# Shaping a nanobody against RsmD

The target is the bacterial 16S rRNA (guanine(966)-N(2))-methyltransferase RsmD.

Target sequence: MRVIAGVAKGHKLVKPSGDHIRPTRDRVKEAIFNSLHSYGLINGRTFIDLFSGTGSLGIEALSRGAKSVVFVDNHAEAIDCIMLNVEKLNYGPSSKIQKADAINFLRKEDYFDVALLDPPYKYEHWGKLLKRINAKSIVIESSEPVTLESDWQIIKSQKYGQTNLLIASH

Starting nanobody, numbered sequentially along the chain: QVQLVETGGGLVQPGGSLRLSCTASGFTVGDYLMTWYRQAPGKQRELVAVIWRGSGSTNYTDSVRGRFTISRDNTKNMVYLQMNSLKPEDTAVYYCNVVSNPSWGQGTQVTVSS

Modelled complex:
Amino acid sequence: MRVIAGVAKGHKLVKPSGDHIRPTRDRVKEAIFNSLHSYGLINGRTFIDLFSGTGSLGIEALSRGAKSVVFVDNHAEAIDCIMLNVEKLNYGPSSKIQKADAINFLRKEDYFDVALLDPPYKYEHWGKLLKRINAKSIVIESSEPVTLESDWQIIKSQKYGQTNLLIASH
Amino acid sequence: QVQLVETGGGLVQPGGSLRLSCTASGFTVGDYLMTWYRQAPGKQRELVAVIWRGSGSTNYTDSVRGRFTISRDNTKNMVYLQMNSLKPEDTAVYYCNVVSNPSWGQGTQVTVSS
């Protein structure tokens, strides 16, 4: 898969053959970042990419001018993939890469401008995850609709095939 | 302690072949993502080839695809880079690495020249 826009536009991301680590489809990635751009939520902003996979979303943010990304995934192969892609594109100084469970990683005092949430199919812990997130804005990719508490303002809610995309701010 | 030693470099004419070897100790190469990088004079180190843990699937940078082949031998705990159809632009120091290890070895010099 490729970086869609920004400084690293057109660069290929490395992933293993097969489908056990799946990056976000290009049209969903473009929809996410076009929306974030429209709201001034990329340039100079801090991101956390939970359930990062190949690192495709966090790397796109860096390419488009994000200040920094924390990449989190609990699979060793995903962490390898993120490390390789971050090194390939020289994003090491702007990246922190953590092998961890998403909920166990999160701390209330750790604030991010944007949190990217792309957990596995039929993820069961949305309530706990959303209570632990300390972020101005969230991007949710989910297999099922996710209900947000009333203090979130929905920026975008749209379905792309089997993916529900929800973007919200406080 | 993790150690990686690269061998097999040398002087070769354009169109020639070389096989680089990487001897690993302190870990099993099949359990980790293994890489070859190269660094030409005055240039940044660049990724050349990857062999993934477990499956052994491979990836290559576009400039070497179809000419270079990464492989491993889990019994000998070695990683290889077979380089065919060598060109002057392939001249570089070649490094083997394991993605989780921040240390780089000495590398092995490959020089492609008439």

All structures and changes in binding here are computed predictions, not laboratory measurements.

## Leu33Phe and Arg53Leu

Does the Leu33Phe/Arg53Leu variant bind more tightly than the starting nanobody, our first template? No, it is predicted to bind far less tightly. In the template, the binder's Leu33 in CDR1 rests against target Asp80, and its Arg53 in CDR2 forms a salt bridge with the same residue. Leucine cannot supply that charge, a plausible cost, but the variant has no reliable pose to inspect.

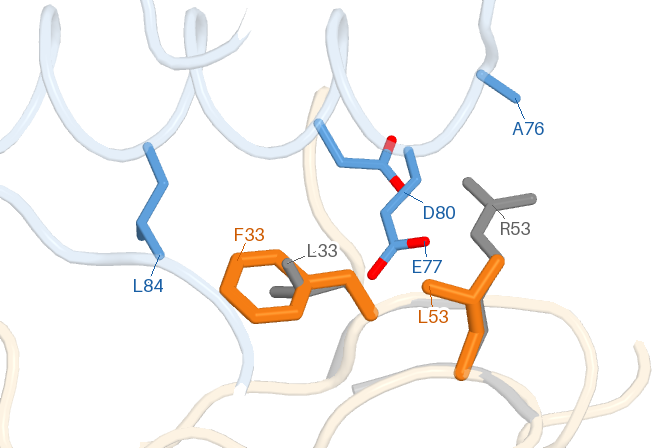
Leu33Phe and Arg53Leu overlaid on the template's pose near target Asp80, with old side chains gray, new ones orange and target residues blue. Dashes in these pictures mark polar contacts in a single prediction; the text follows the consensus of the predictions, so the two can differ.

## Trp52Met and Arg53Asn

Is binding preserved with Trp52Met and Arg53Asn? No, predicted binding is greatly reduced. The template's Trp52, in CDR2, spans the target's loop (Val14, Lys15, Pro16) and helix (Glu77, Cys81). Losing either this ring or the neighbouring salt bridge could matter, though the variant's placement is uncertain.

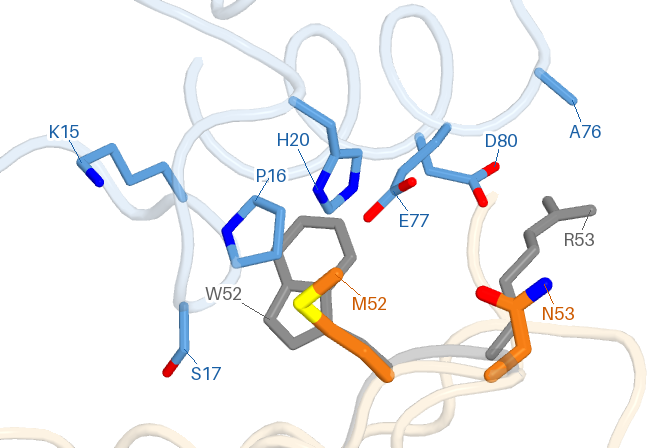
Trp52Met and Arg53Asn overlaid on the template's pose near target Pro16, Glu77 and Asp80.

## Trp52Phe and Ser100Gly

If we make Trp52Phe and Ser100Gly, do we lose affinity? No, we gain predicted affinity, and this becomes the template. The smaller ring keeps target Val14, Lys15, Pro16 and Glu77, though not Cys81 in this model. In CDR3, Gly100 grazes target Met83 and Glu87, where serine had no lasting contact. Neither replacement can be credited alone.

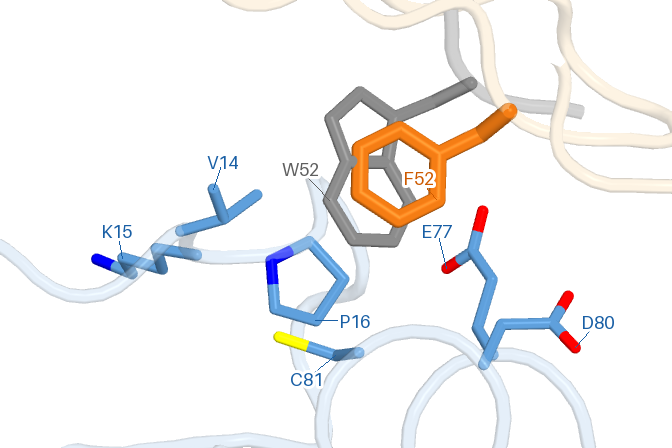
Trp52Phe among target Val14, Lys15, Pro16 and Glu77.

## Leu33Tyr, Val50Gln and Gly100Leu

Which binds more tightly, the Leu33Tyr/Val50Gln/Gly100Leu variant or the template? The template, by a wide predicted margin. Its Leu33 and Val50 both touch target Leu84. Polar glutamine may suit that greasy spot poorly, and the other replacements add bulk beside the helix, but no dependable pose confirms this.

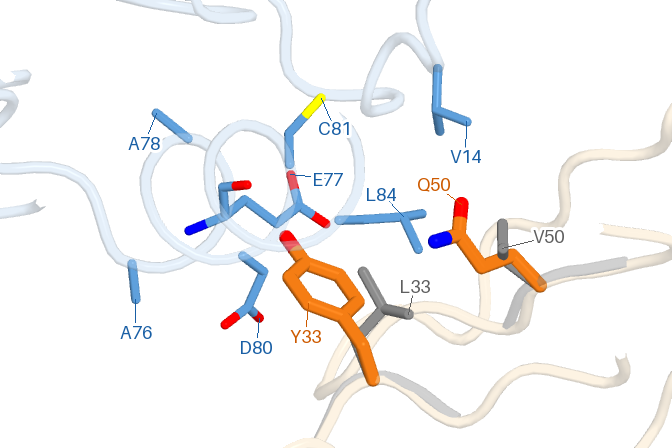
Leu33Tyr and Val50Gln overlaid on the template's pose near target Asp80 and Leu84.

## Leu33Ala

Does the Leu33Ala variant bind more tightly than the template? Yes, modelled binding is tighter, and we keep it. Alanine gives up target Leu84 but still meets Asp80. The binder's Phe52 trades target Val14 for Asp80, its Arg53 reaches Ala76, and its Ser57 hydrogen-bonds to Glu77. A smaller side chain may let CDR2 settle against the helix.

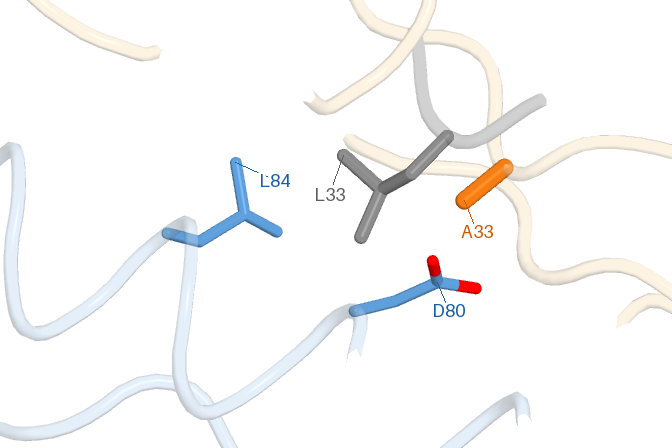
Leu33Ala beside target Asp80 and Leu84.

## Phe52Tyr, Arg53Lys and Asn59Ser

Does binding hold up under Phe52Tyr, Arg53Lys and Asn59Ser? No, it is predicted to fall sharply. These conservative replacements alter the central ring, the salt bridge and the binder's Asn59, which touches target Val14 and hydrogen-bonds to the Lys15 backbone. Without a trustworthy pose, we cannot divide the blame.

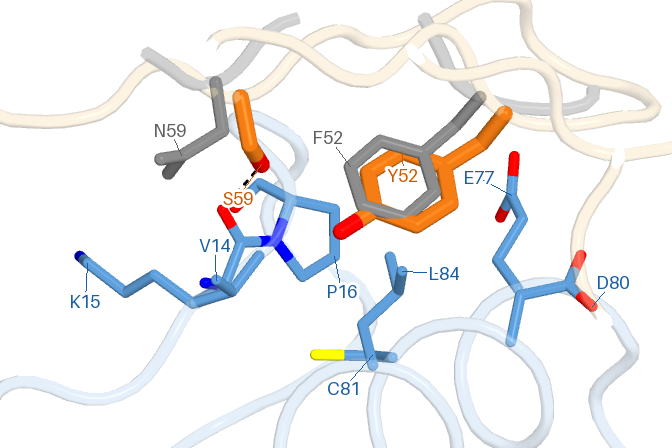
Phe52Tyr and Asn59Ser near target Val14, Lys15 and Pro16.

## Arg53Tyr and Ser55Arg

Do Arg53Tyr and Ser55Arg cost us affinity? Yes, computed affinity drops steeply. Tyrosine still meets target Ala76 but loses the Asp80 salt bridge, while arginine forfeits serine's hydrogen bond to target Glu77. A new backbone hydrogen bond between binder Thr58 and target Ser17 apparently cannot compensate.

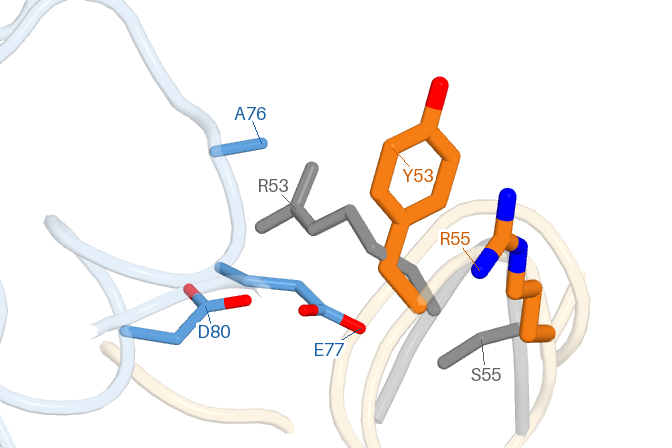
Arg53Tyr and Ser55Arg near target Ala76, Glu77 and Asp80.

## Phe52Ile

Compare Phe52Ile with the template: which binds more tightly? The prediction strongly favors the template. Its Phe52 lies against target Pro16, Glu77, Asp80, Cys81 and Leu84, whereas the variant cannot be placed reliably. This lone replacement suggests that hydrophobicity is not enough and the flat ring matters.

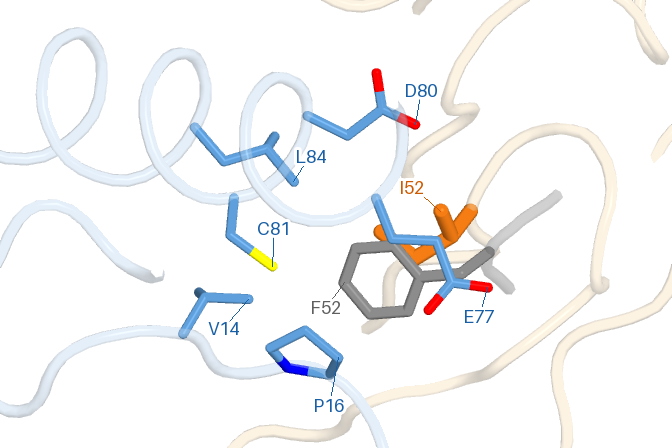
Phe52Ile among target Pro16, Glu77, Cys81 and Leu84.

## Val50Leu and Asn59Ser

Do Val50Leu and Asn59Ser tighten binding? No, it is predicted to be much weaker. Leucine retains target Leu84, but serine lets go of target Val14 and the Lys15 backbone, perhaps because it is too short. The binder's Tyr37, Leu47 and Ser57 also lose contacts along the helix.

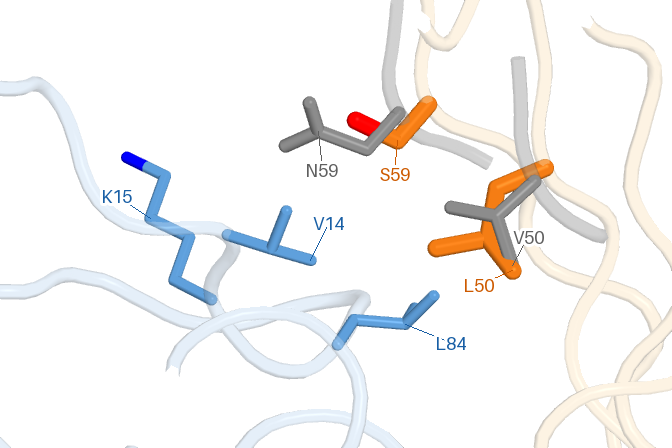
Val50Leu and Asn59Ser with target Val14, Lys15 and Leu84.

## Phe52Trp

Is binding preserved with Phe52Trp? Yes, predicted binding is essentially preserved, and the template keeps phenylalanine. Tryptophan picks up target Val14 and Lys15 but leaves Glu77. New framework contacts appear, while binder Arg53 loses target Ala76 and binder Ser57 loses its bond to Glu77. These exchanges may cancel out.

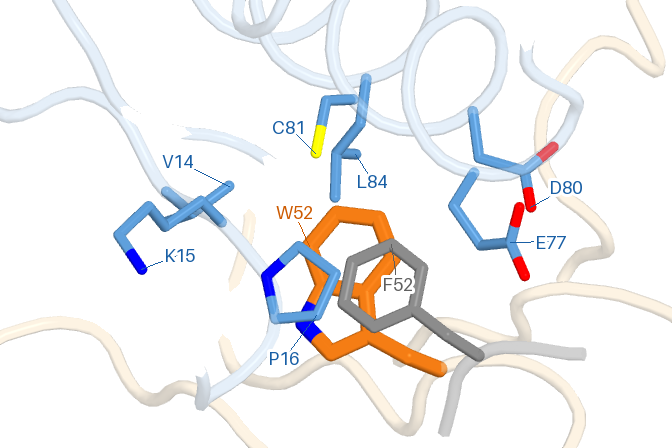
Phe52Trp among target Val14, Lys15, Glu77 and Asp80.

## Val50Met, Ser57Leu and Asn59Ser

If we make Val50Met, Ser57Leu and Asn59Ser, do we lose affinity? Yes, the expected loss is large, and the pose is uncertain. Leucine cannot reproduce serine's hydrogen bond to target Glu77, methionine may crowd target Leu84, and serine may again miss the target's Lys15 backbone.

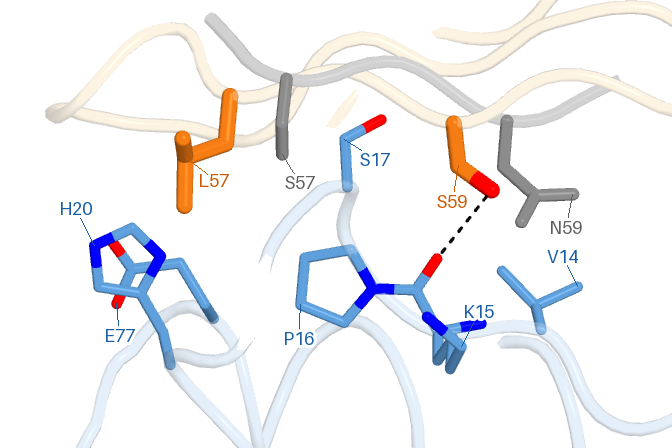
Ser57Leu and Asn59Ser near target Lys15, Ser17 and Glu77.

## Gly30Arg, Ala33Ser and Asn59Asp

Which binds more tightly, the template or the Gly30Arg/Ala33Ser/Asn59Asp variant? The variant is predicted to, and becomes our template. Ser33 stays small and adds a hydrogen bond to target Asp80. Asp59 keeps asparagine's contacts and also leans on target Lys15, whose positive charge may suit it. Binder Phe52 regains target Val14, while Arg30 in CDR1 finds no stable partner. The contributions cannot be separated.

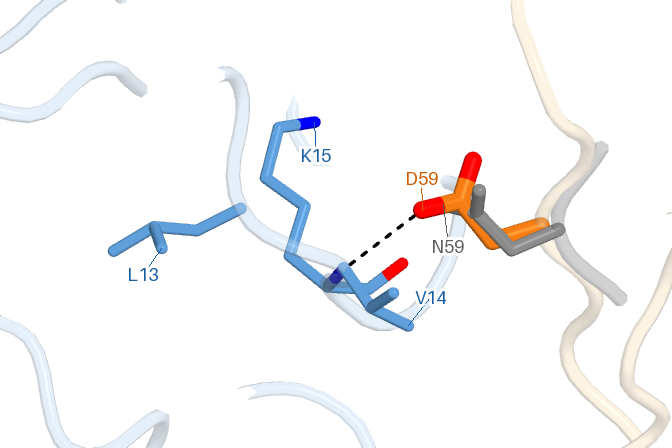
Asn59Asp beside target Leu13, Val14 and Lys15.

## Ser33Arg and Phe52His

Does the Ser33Arg/Phe52His variant bind more tightly than this template? No, far less tightly in the prediction, with no convincing pose. Arginine might seem a natural partner for target Asp80, but it may not fit where serine does. Histidine also brings polarity into a largely hydrophobic contact.

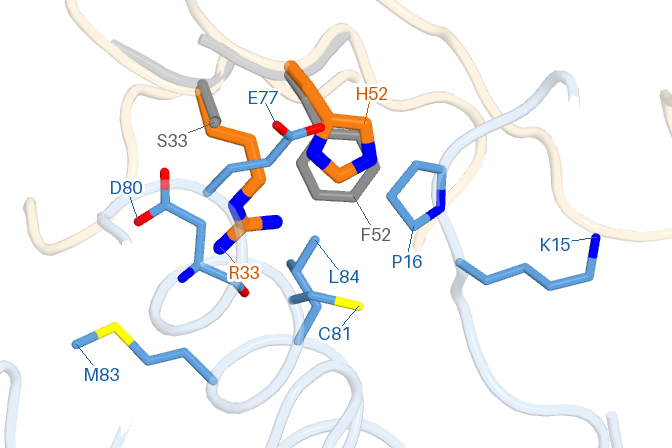
Ser33Arg and Phe52His overlaid on the template's pose near target Pro16, Asp80 and Leu84.

## Phe52Tyr, Ser55Asp and Thr58Arg

Is binding maintained with Phe52Tyr, Ser55Asp and Thr58Arg? No, modelled binding is reduced. The ring loses target Val14 and Glu77. Aspartate drops serine's hydrogen bond to Glu77, possibly through charge repulsion, and arginine loses threonine's faint contact with the target loop.

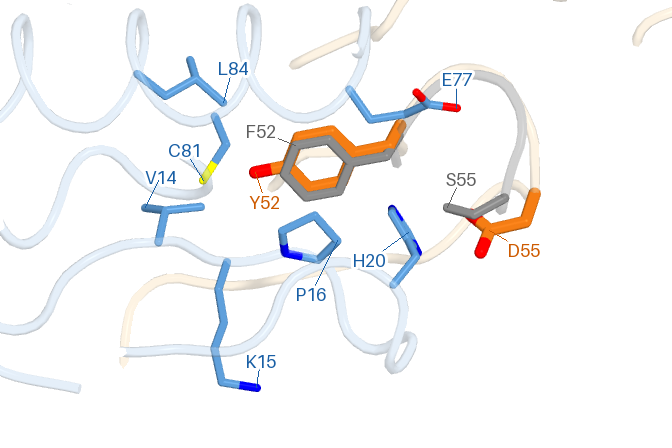
Phe52Tyr and Ser55Asp near target Val14, Pro16 and Glu77.

## Phe52Lys and Thr58Leu

Do we give up affinity with Phe52Lys and Thr58Leu? Yes, predicted affinity falls a long way. Lysine exchanges the ring's broad packing for a hydrogen bond to the target's Lys15 backbone, while binder Asp59 loses its own bond there and its contact with target Val14. Leucine makes no lasting contact. A flexible, charged chain seems a poor substitute for the ring.

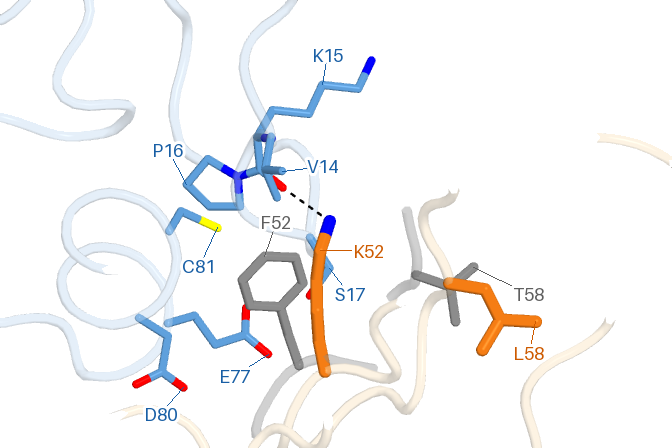
Phe52Lys and Thr58Leu near target Val14, Lys15 and Ser17.

## Phe52Val and Val99Tyr

Set Phe52Val with Val99Tyr against the template: which binds more tightly? The template, by a large computed margin. Valine reaches only target Glu77 and Cys81, probably too little to bridge loop and helix. In CDR3, Tyr99 gains a hydrogen bond to target Glu87 but leaves Asp80, and the framework's Tyr37 and Leu47 lose target Glu87 and Leu84, respectively.

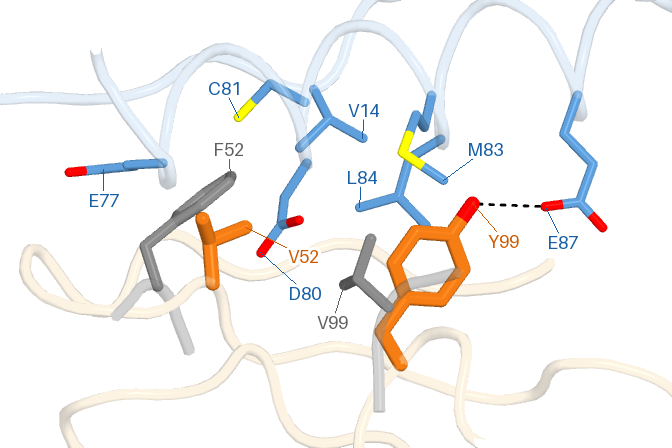
Phe52Val and Val99Tyr near target Glu77, Cys81, Leu84 and Glu87.

## Phe52Tyr, Ser55Tyr and Thr58Leu

Is binding tighter with Phe52Tyr, Ser55Tyr and Thr58Leu? No, it is predicted to be far weaker. The binder's Tyr52 keeps most of the ring's contacts, and its Leu58 only brushes the target loop. Its Tyr55 loses the hydrogen bond to target Glu77, though that may not explain so large a drop.

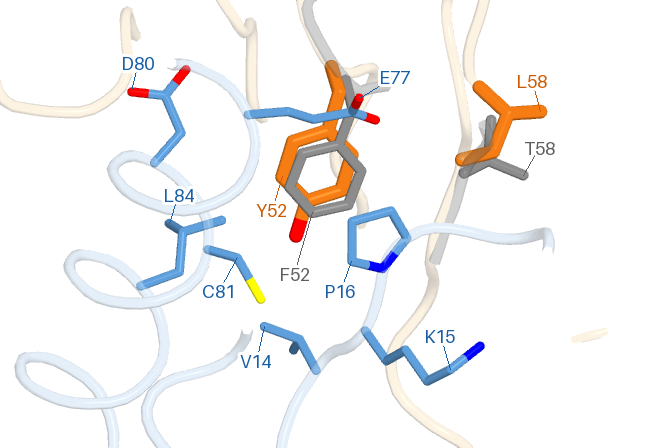
Phe52Tyr and Thr58Leu near target Lys15, Pro16 and Glu77.

## Ser57Asn and Thr58Tyr

Is binding preserved with Ser57Asn and Thr58Tyr? It is predicted to be preserved and improved, and we keep both. Asn57 retains the bond to target Glu77 and adds hydrogen bonds to target Ser17, including its backbone. Tyr58 lies against Ser17 and bonds to it through its own backbone, so the ring's role is unclear. This network may outweigh binder Phe52's loss of target Val14.

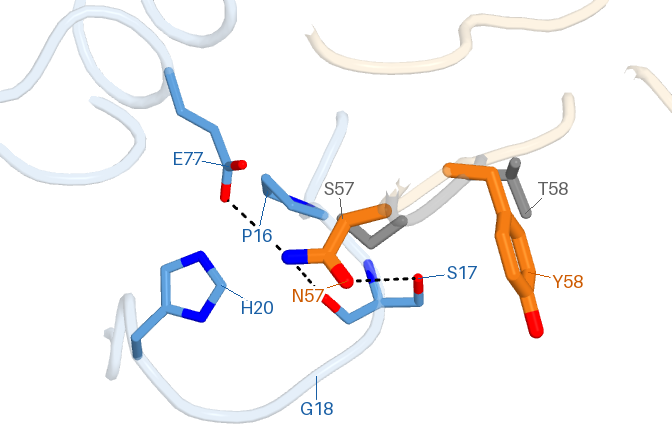
Ser57Asn and Thr58Tyr near target Pro16, Ser17 and Glu77.

## What RsmD wants from a binder

The best design carries Gly30Arg, Leu33Ser, Trp52Phe, Ser57Asn, Thr58Tyr, Asn59Asp and Ser100Gly. It is predicted to bind far better than the starting nanobody, with a confidently modelled interface.

Final sequence: QVQLVETGGGLVQPGGSLRLSCTASGFTVRDYSMTWYRQAPGKQRELVAVIFRGSGNYDYTDSVRGRFTISRDNTKNMVYLQMNSLKPEDTAVYYCNVVGNPSWGQGTQVTVSS

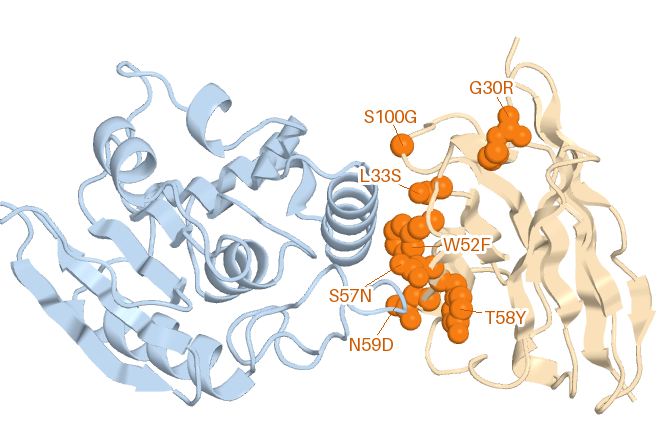
The final complex, with the target pale blue, the binder pale orange and side chains that differ from the start as orange spheres.

The predictions favor a binder that holds the target's loop and helix together. Phenylalanine or tryptophan at binder position 52 spans the two, while a small residue at 33 and arginine at 53 meet target Asp80. Compact polar side chains supply hydrogen bonds: binder Ser55 and Asn57 to target Glu77, Asn57 also to target Ser17, and aspartate or asparagine at 59 to the target's Lys15 backbone. The binder's hydrophobic Leu47, Val50 and Val99 cover target Leu84, and its Tyr37 bonds to Glu87, although none of these is tested alone.

The predictions disfavor isoleucine at binder position 52. Less certainly, because the replacements come in groups, they also argue against other non-aromatic or more polar residues there, bulk at 33, 50 or 55, serine at 59, and giving up Arg53.